# Tuning a minibinder against an Rrf2 family regulator

The target is an Rrf2 family transcriptional regulator from Ignavibacteriota.

Target sequence: MLKIAKSVEYSILALRYIAKNENMECVSTKEISEYENIPYDLLAKLMQKLVKQNIIISKQGKFGGYLLNISPEKLSLNDVILALDEKIQLTDCMVENPTKEDCARFENCCLRNPLSKMQDKITELFKSTTLQEILN

Starting binder: GEEAFEEFYKDIKREVLEEFGKNGDEDEELYKEAEEIIEELYEDMRDNELFQLILEVQARRRS

A model of the two together, with the target as the first chain:
């Protein structure tokens, strides 16, 4: 029912690892994949998306890897969702207020406002939480 | 952790069910369907490590 994409979860975990470990060195895809138990090929694709959105910087070469491009205090967890072109959805259908006369499935009408409120509250948790706050 | 999650869930459940009351259409079947959806969300959120981490952050803000 509640659908938070694994891509969002993995990306947040990866960013947390990078934030904790980027002292003076890049953090490699292999290092993140092994520590967070994220499939390497999936992680590599997620890192490329985060690079495109300027959340991390990619450095090439033998000692290459990733660094944060945004301060952890300034990066909300919702920013990661948006960067991945994802969203938090409770149901596939969120059409506003169809008429009861036009709708054979009136439960969609009656459930939309309550579910939308629930979805908004969950989204607010992500908007109000920063990467810095989850580092501990 | 688990206390912060249960409090968050109770608040959401209360608000969602109150929205049903505001619409003035208290069909017993729709109310039961809403409860089932809320219970499925409870299980999904409880098993999600990211949600648990976020809720712990919220709990620390309260202390």
């Amino acid at each position: 029912m509640l659908k938070i994409a694994k891509s969002v979860e993995y990306s947040i975990l990866a960013l947390r690892y990078i934030a904790k470990n980027e002292n003076m060195e890049c953090v490699s895809t292999k290092e993140i994949s092994e520590y967070e138990n994220i499939p390497y090929d999936l992680l590599a694709k997620l890192m490329q998306k985060l690079v495109k959105q300027n959340i991390i910087i990619s450095k090439q070469g033998k000692f290459g890897g990733y660094l944060l491009n945004i301060s952890p205090e300034k990066l909300s967890l919702n920013d990661v969702i948006l960067a991945l072109d994802e969203k938090i959805q409770l149901t596939d259908c969120m059409v506003e207020n169809p008429t009861k006369e036009d709708c054979a499935r009136f439960e969609n009408c009656c459930l939309r406002n309550p579910l939308s409120k629930m979805q908004d509250k969950i989204t607010e948790l992500f908007k109000s939480t920063t990467l810095q706050e989850i580092l501990n | 952790g688990e206390e912060a999650f249960e409090e968050f869930y109770k608040d959401i459940k209360r608000e969602v069910l109150e929205e049903f009351g505001k619409n003035g259409d208290e069909d017993e079947e729709l109310y039961k369907e809403a409860e089932e959806i809320i219970e499925e969300l409870y299980e999904d959120m409880r098993d999600n490590e990211l949600f648990q981490l976020i809720l712990e952050v919220q709990a620390r803000r309260r202390s």

Nothing here is measured in a lab: structures and outcomes alike are computed predictions.

## Along the binder's three helices

Does p.Glu33Met + p.Leu53Met reduce the binder's affinity for the target? In helix 2, Glu33 rests against target Leu111; in helix 3, Leu53 meets target Ile134.

Prediction: No, affinity seems steady. Met33 keeps the same partner, while Met53 only grazes target Leu13, Arg16 and Ile134. Close packing at 53 appears optional, and the starting binder remains the parent sequence.

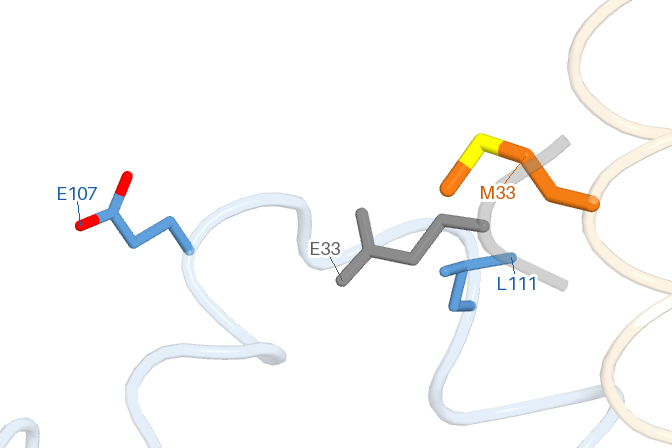
The p.Glu33Met mutation near target Glu107 and Leu111, with the old side chain gray, the new one orange and target residues blue. Throughout, dashed lines are the polar contacts of just the one model drawn; the text counts only contacts that most of the models share.

How does p.Asp27Asn + p.Phe51Met + p.Gln58Ala affect recognition? Loop residue Asp27 has no lasting partner. In helix 3, Phe51 touches target Ile122 and Leu125, while Gln58 touches Leu125 and hydrogen-bonds to Ser128 and Thr129.

Prediction: Recognition looks essentially the same, so nothing carries forward. Asn27 stays free, and flexible Met51 finds other hydrophobic partners in target Leu2, Ile4 and Phe126. Ala58 gives up the hydrogen bonds, though new contacts between binder Arg61 and target Ser128 may compensate.

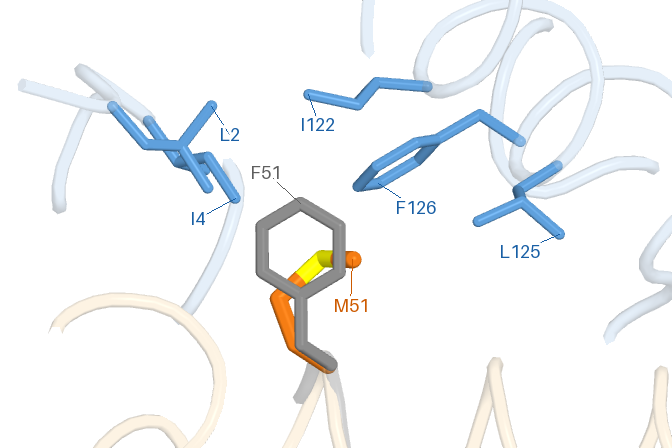
The p.Phe51Met mutation among target Leu2, Ile4, Ile122, Leu125 and Phe126.

Suppose p.Phe20Leu + p.Leu30Lys + p.Leu53Ile is introduced. What happens to binding? Phe20, in helix 1, contacts target Leu111; Leu30, in helix 2, contacts Cys110; and Leu53 contacts Ile134.

Prediction: Probably little change at all. Each replacement keeps its partner, with lysine's carbon chain presumably standing in for leucine. The parent sequence stays.

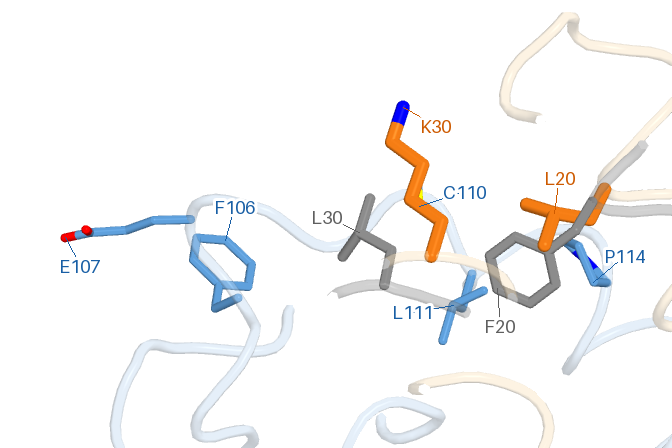
The p.Phe20Leu and p.Leu30Lys mutations near target Cys110, Leu111 and Pro114.

Is p.Val16Thr + p.Asp44Ala harmful or helpful to the complex? Val16, in helix 1, sits against target Pro114 and Met118. Asp44, in helix 2, hydrogen-bonds to the backbone of target Met1 and Leu2.

Prediction: Neither; roughly neutral, and the pair is dropped. Threonine, shaped much like valine, keeps both contacts. Ala44 trades the hydrogen bonds for packing against target Leu2, apparently at little cost.

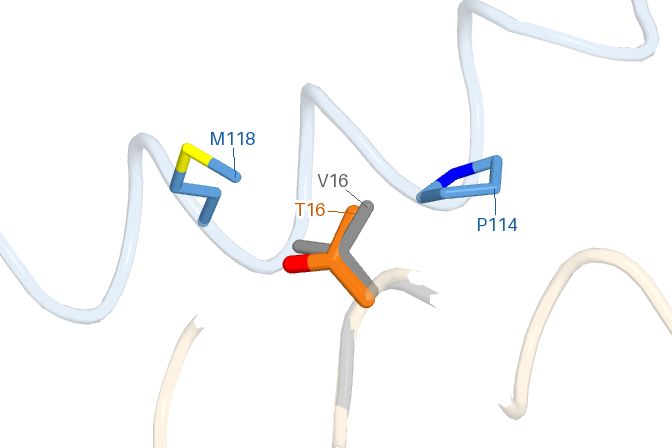
The p.Val16Thr mutation beside target Pro114 and Met118.

Does p.Leu53Tyr + p.Val57Ile confer improved recognition? These helix 3 neighbors lie against target Ile134 and Glu133, respectively.

Prediction: No; recognition is unaffected. Tyr53 adds a hydrogen bond to the backbone of target Ile134, and Ile57 touches both target residues. The extra contacts bring no evident gain, so the parent sequence stands.

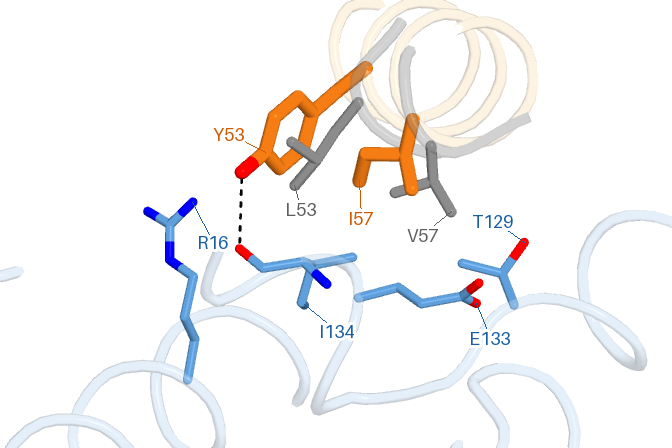
The p.Leu53Tyr and p.Val57Ile mutations near target Arg16, Glu133 and Ile134.

## Polar side chains and the binder's first loop

Does p.Glu33Gln + p.Asp44Ala reduce affinity? Both remove a negative charge from helix 2, where Glu33 touches target Leu111 and Asp44 bonds to the backbone of target Met1 and Leu2.

Prediction: No, affinity seems steady. Gln33 still meets target Leu111, and Ala44 again leans on target Leu2. Neither charge looks essential, and neither mutation is kept.

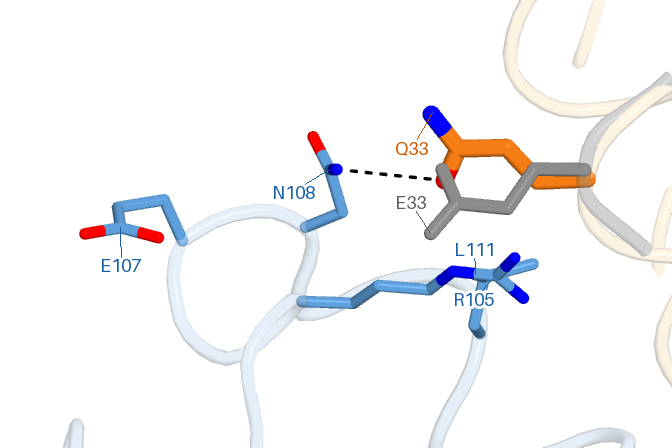
The p.Glu33Gln mutation near target Arg105, Glu107 and Leu111.

What does p.Glu19Asp + p.Leu53Ile do to recognition? Glu19, in helix 1, lies along target Pro114 and Lys117, and Leu53 touches target Ile134.

Prediction: Recognition looks essentially the same. The shorter Asp19 exchanges its packing for a salt bridge with target Lys117, plausibly an even trade, while Ile53 preserves the old contact. The parent sequence is unchanged.

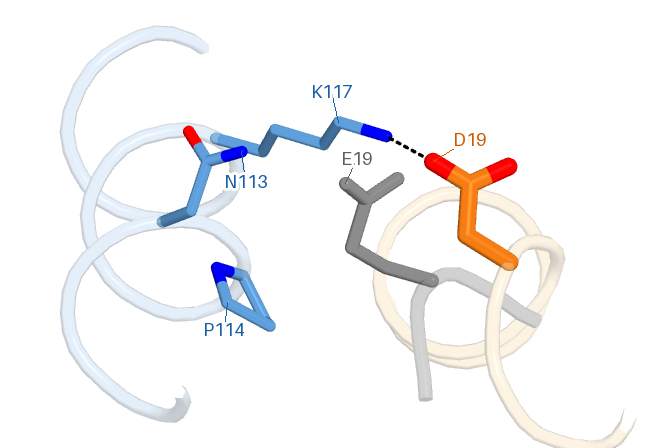
The p.Glu19Asp mutation beside target Asn113, Pro114 and Lys117.

Suppose the loop between helices 1 and 2 receives p.Asp25Gln + p.Asp27Gln. What happens to binding? Asp25 only brushes target Cys110, and Asp27 has no regular partner.

Prediction: Probably little change at all. Neither glutamine settles against the target, suggesting that these positions lie outside the working interface. Both are discarded.

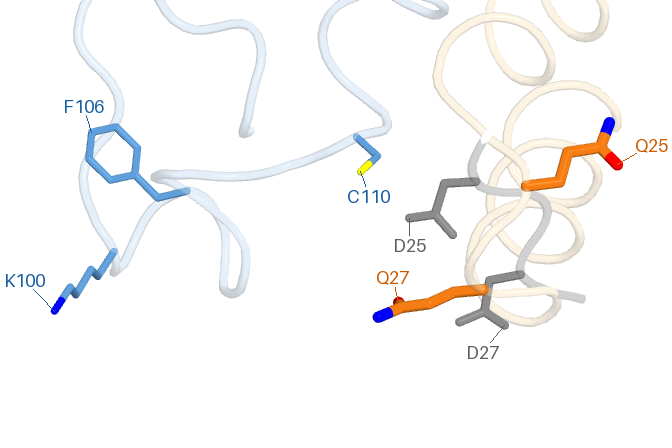
The p.Asp25Gln and p.Asp27Gln mutations, with target Lys100, Phe106 and Cys110.

## Around the target's Pro114 and Met118

Is p.Leu30Phe + p.Ile38Asp harmful or helpful? Both sit in helix 2, Leu30 against target Cys110 and Ile38 against target Met118.

Prediction: Neither; roughly neutral, so the parent sequence stays. Phe30 extends its reach to target Leu111, while Asp38 loses steady contact. Either the gain offsets the loss, or the contact made by Ile38 matters little.

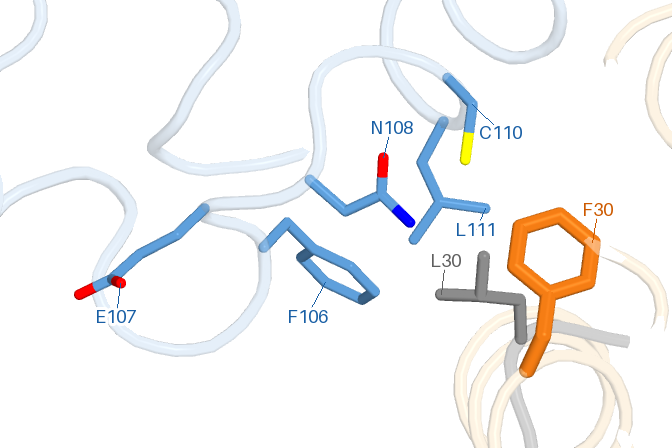
The p.Leu30Phe mutation near target Phe106, Cys110 and Leu111.

Does p.Ile37Met + p.Phe51Met + p.Leu53Met confer improved recognition? Ile37, in helix 2, touches target Leu115. Phe51 meets target Ile122 and Leu125, and Leu53 meets Ile134.

Prediction: Yes, recognition improves, and this candidate becomes the parent sequence. Met37 spans target Met1, Pro114, Leu115 and Met118. Met51 turns to target Leu2, Ile4 and Phe126, while Met53 skims Leu13 and Arg16.

Both helix 3 mutations appear in earlier neutral candidates, which points toward Met37, whose long, flexible chain may fill this hydrophobic patch better. It is not tested alone, however, so the combination may matter.

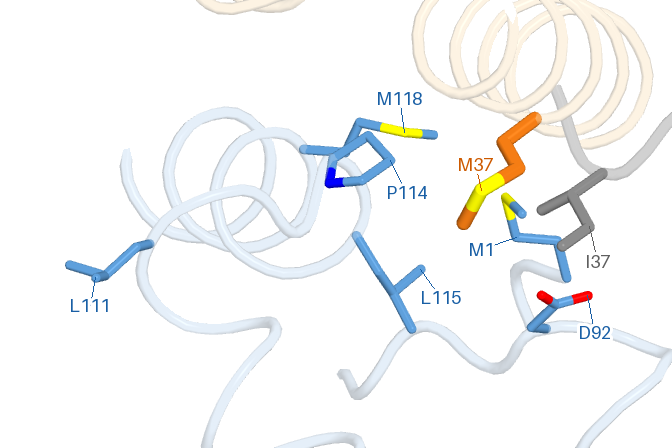
The p.Ile37Met mutation among target Met1, Pro114, Leu115 and Met118.

Does p.Ile12Leu + p.Arg61Lys reduce affinity? Binder Ile12, in helix 1, contacts target Met118 and Lys121. Arg61, near the end of helix 3, hydrogen-bonds to the backbone of target Ser128 and forms a salt bridge with Glu133.

Prediction: No, affinity seems to increase, and both mutations join the parent sequence. Leu12 keeps the same partners. Lys61 retains both polar interactions and also lies against target Glu133, while binder Gln58 gains a hydrogen bond to the backbone of target Ser128. A subtly better fit is plausible, but neither mutation can take sole credit.

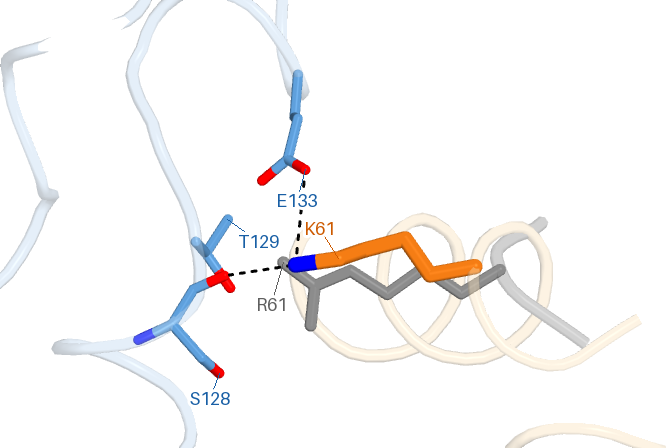
The p.Arg61Lys mutation beside target Ser128, Thr129 and Glu133.

How does p.Phe8Lys + p.Ala34Asn affect recognition? Phe8, in helix 1, covers target Leu125, and Ala34, in helix 2, touches target Pro114.

Prediction: Recognition suffers, and the candidate is set aside. Lys8 makes no lasting contact. Asn34 still touches target Pro114, but binder Met37 and Ile38 lose target Met118, and binder Leu41 loses target Leu2. Both mutations put polar groups by hydrophobic surfaces, so either could be responsible.

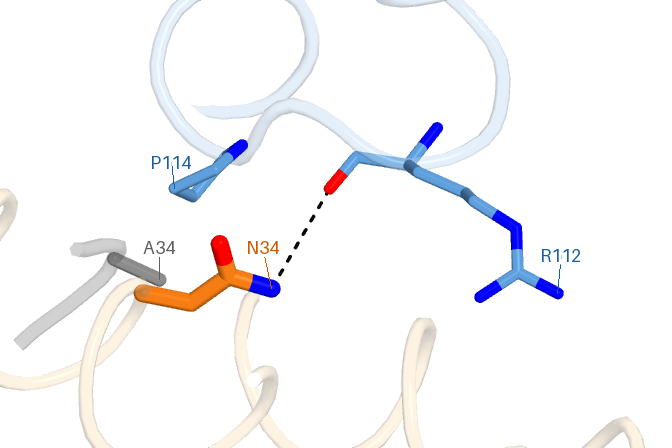
The p.Ala34Asn mutation near target Arg112 and Pro114.

Suppose p.Phe20Glu + p.Ile38Tyr is introduced. What happens to binding? Phe20 now lies across target Arg112, Asn113 and Pro114, and Ile38 touches target Met118.

Prediction: It probably weakens a great deal, so the parent sequence holds. Glu20 keeps only target Pro114. Tyr38 still meets target Met118, but binder Leu41 loses target Leu90 and Ile122. Since leucine at 20 and aspartate at 38 are tolerated in earlier candidates, the likely culprits are lost hydrophobic cover at 20, excess bulk at 38, or both.

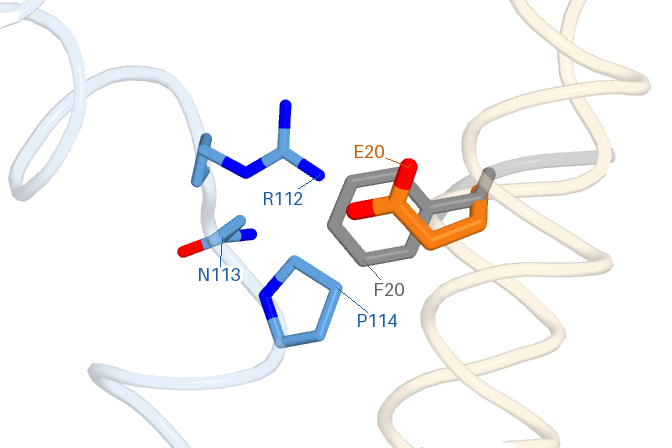
The p.Phe20Glu mutation beside target Arg112, Asn113 and Pro114.

## The central patch and helix 3

Is p.Leu41Ala + p.Val57Tyr harmful or helpful? Leu41, in helix 2, nestles among target Leu2, Leu90, Met118 and Ile122. Val57 touches target Thr129, Glu133 and Ile134.

Prediction: Very harmful, and the pair is dropped. Ala41 reaches only target Met118, and Tyr57 only target Glu133. Alanine may leave a cavity, and tyrosine may be too large for its site; this candidate cannot separate the two.

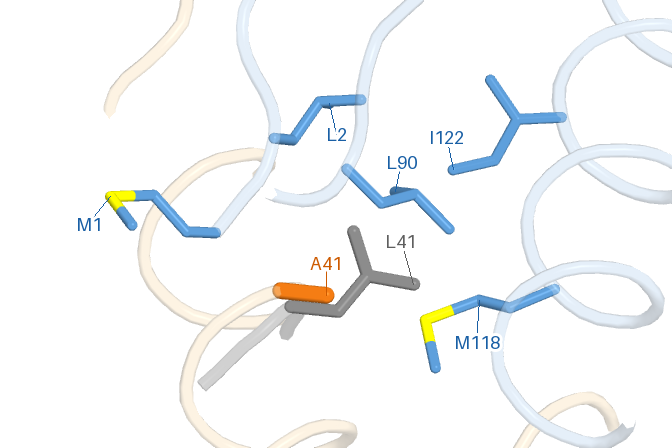
The p.Leu41Ala mutation among target Leu2, Leu90, Met118 and Ile122.

Does p.Glu19Tyr + p.Leu41Asn confer improved recognition? Glu19 now packs and forms a salt bridge with target Lys117, while Leu41 occupies the hydrophobic patch around target Met118.

Prediction: No; recognition is unaffected, and the parent sequence stays. Tyr19 lies against target Lys117 and hydrogen-bonds to the backbone of Leu111. Asn41 keeps target Met118 and hydrogen-bonds to the backbone of Met1. Leucine is evidently replaceable here, perhaps because asparagine fills more space than alanine and the new bonds offset the lost packing.

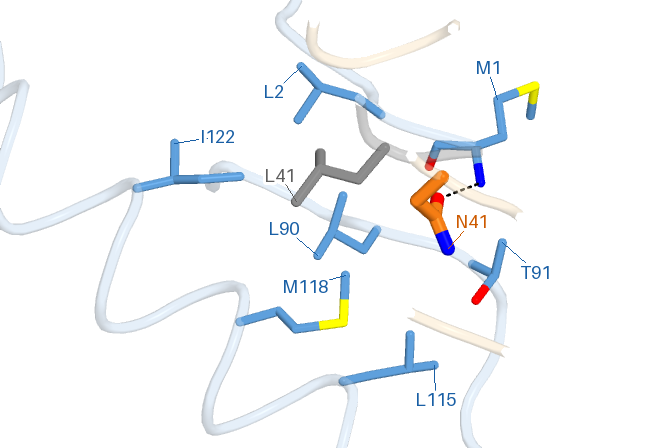
The p.Leu41Asn mutation among target Met1, Leu2, Met118 and Ile122.

Does p.Met51Phe + p.Gln58Tyr reduce affinity? Met51 contacts target Leu2, Ile4 and Phe126, and Gln58 hydrogen-bonds to target Ser128 and Thr129.

Prediction: No, affinity seems steady, and neither mutation is kept. The restored Phe51 takes over methionine's partners, suggesting that either hydrophobic side chain serves. Tyr58 swaps the hydrogen bonds for packing against target Leu125, so those bonds again look dispensable.

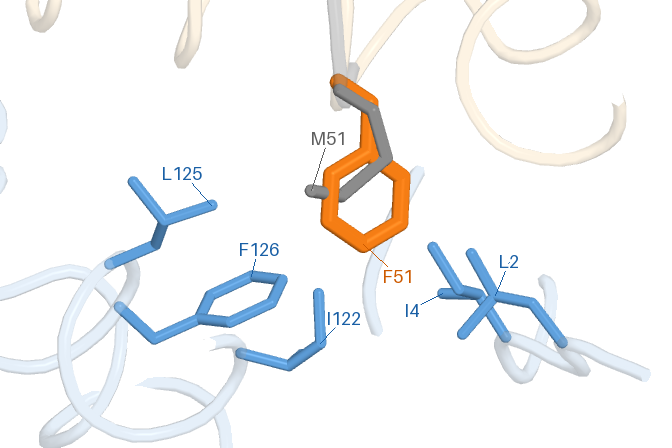
The p.Met51Phe mutation among target Leu2, Ile4 and Phe126.

What does p.Ala34Leu + p.Val57Ala do to recognition? Ala34 touches target Pro114, and Val57 meets target Thr129, Glu133 and Ile134.

Prediction: Recognition improves, and both mutations enter the parent sequence. Leu34 covers target Leu111 as well as Pro114, while Ala57 keeps only target Glu133. Binder Glu15 also replaces Glu19 in the salt bridge to target Lys117. Added hydrophobic cover at 34 is a plausible cause, though a smaller residue at 57 may also let helix 3 settle better.

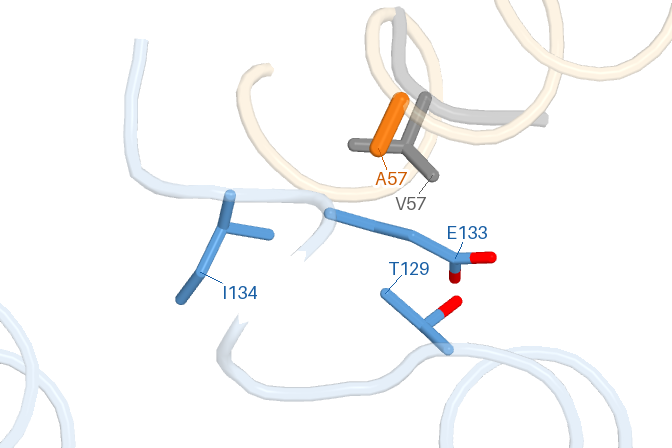
The p.Val57Ala mutation beside target Thr129, Glu133 and Ile134.

## What this target wants

That last candidate is the best overall, with a confidently modelled interface and predicted binding far better than the start. It carries p.Ile12Leu + p.Ala34Leu + p.Ile37Met + p.Phe51Met + p.Leu53Met + p.Val57Ala + p.Arg61Lys.

Final binder: GEEAFEEFYKDLKREVLEEFGKNGDEDEELYKELEEMIEELYEDMRDNELMQMILEAQARKRS

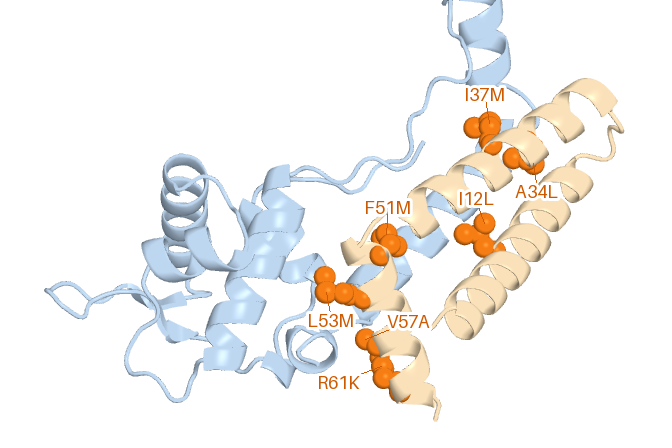
The whole final complex, with the target pale blue, the binder pale orange and side chains that differ from the start shown as orange spheres.

The predictions favor broad hydrophobic cover of the target from Leu111 to Phe126, and of its Met1, Leu2 and Ile4. On the binder, that means Phe8, Leu12, Val16 and Phe20 in helix 1; Leu34, Met37, Ile38 and Leu41 in helix 2; and methionine or phenylalanine at 51. Binder Leu50 and Ile54 also pack extensively, though neither is varied.

Around that core, the favored design pairs binder Glu15 with target Lys117 and Lys121, and binder Lys61 with target Ser128 and Glu133, while keeping position 57 small. Binder positions 19, 25, 27, 30, 33, 44, 53 and 58 look tolerant of the substitutions tried.

The predictions disfavor lysine at 8 with asparagine at 34, and strongly disfavor glutamate at 20 with tyrosine at 38, or alanine at 41 with tyrosine at 57. Because these come in pairs, the lesson is an inference: avoid stripping hydrophobic cover without compensation, and avoid large rings at 38 and 57.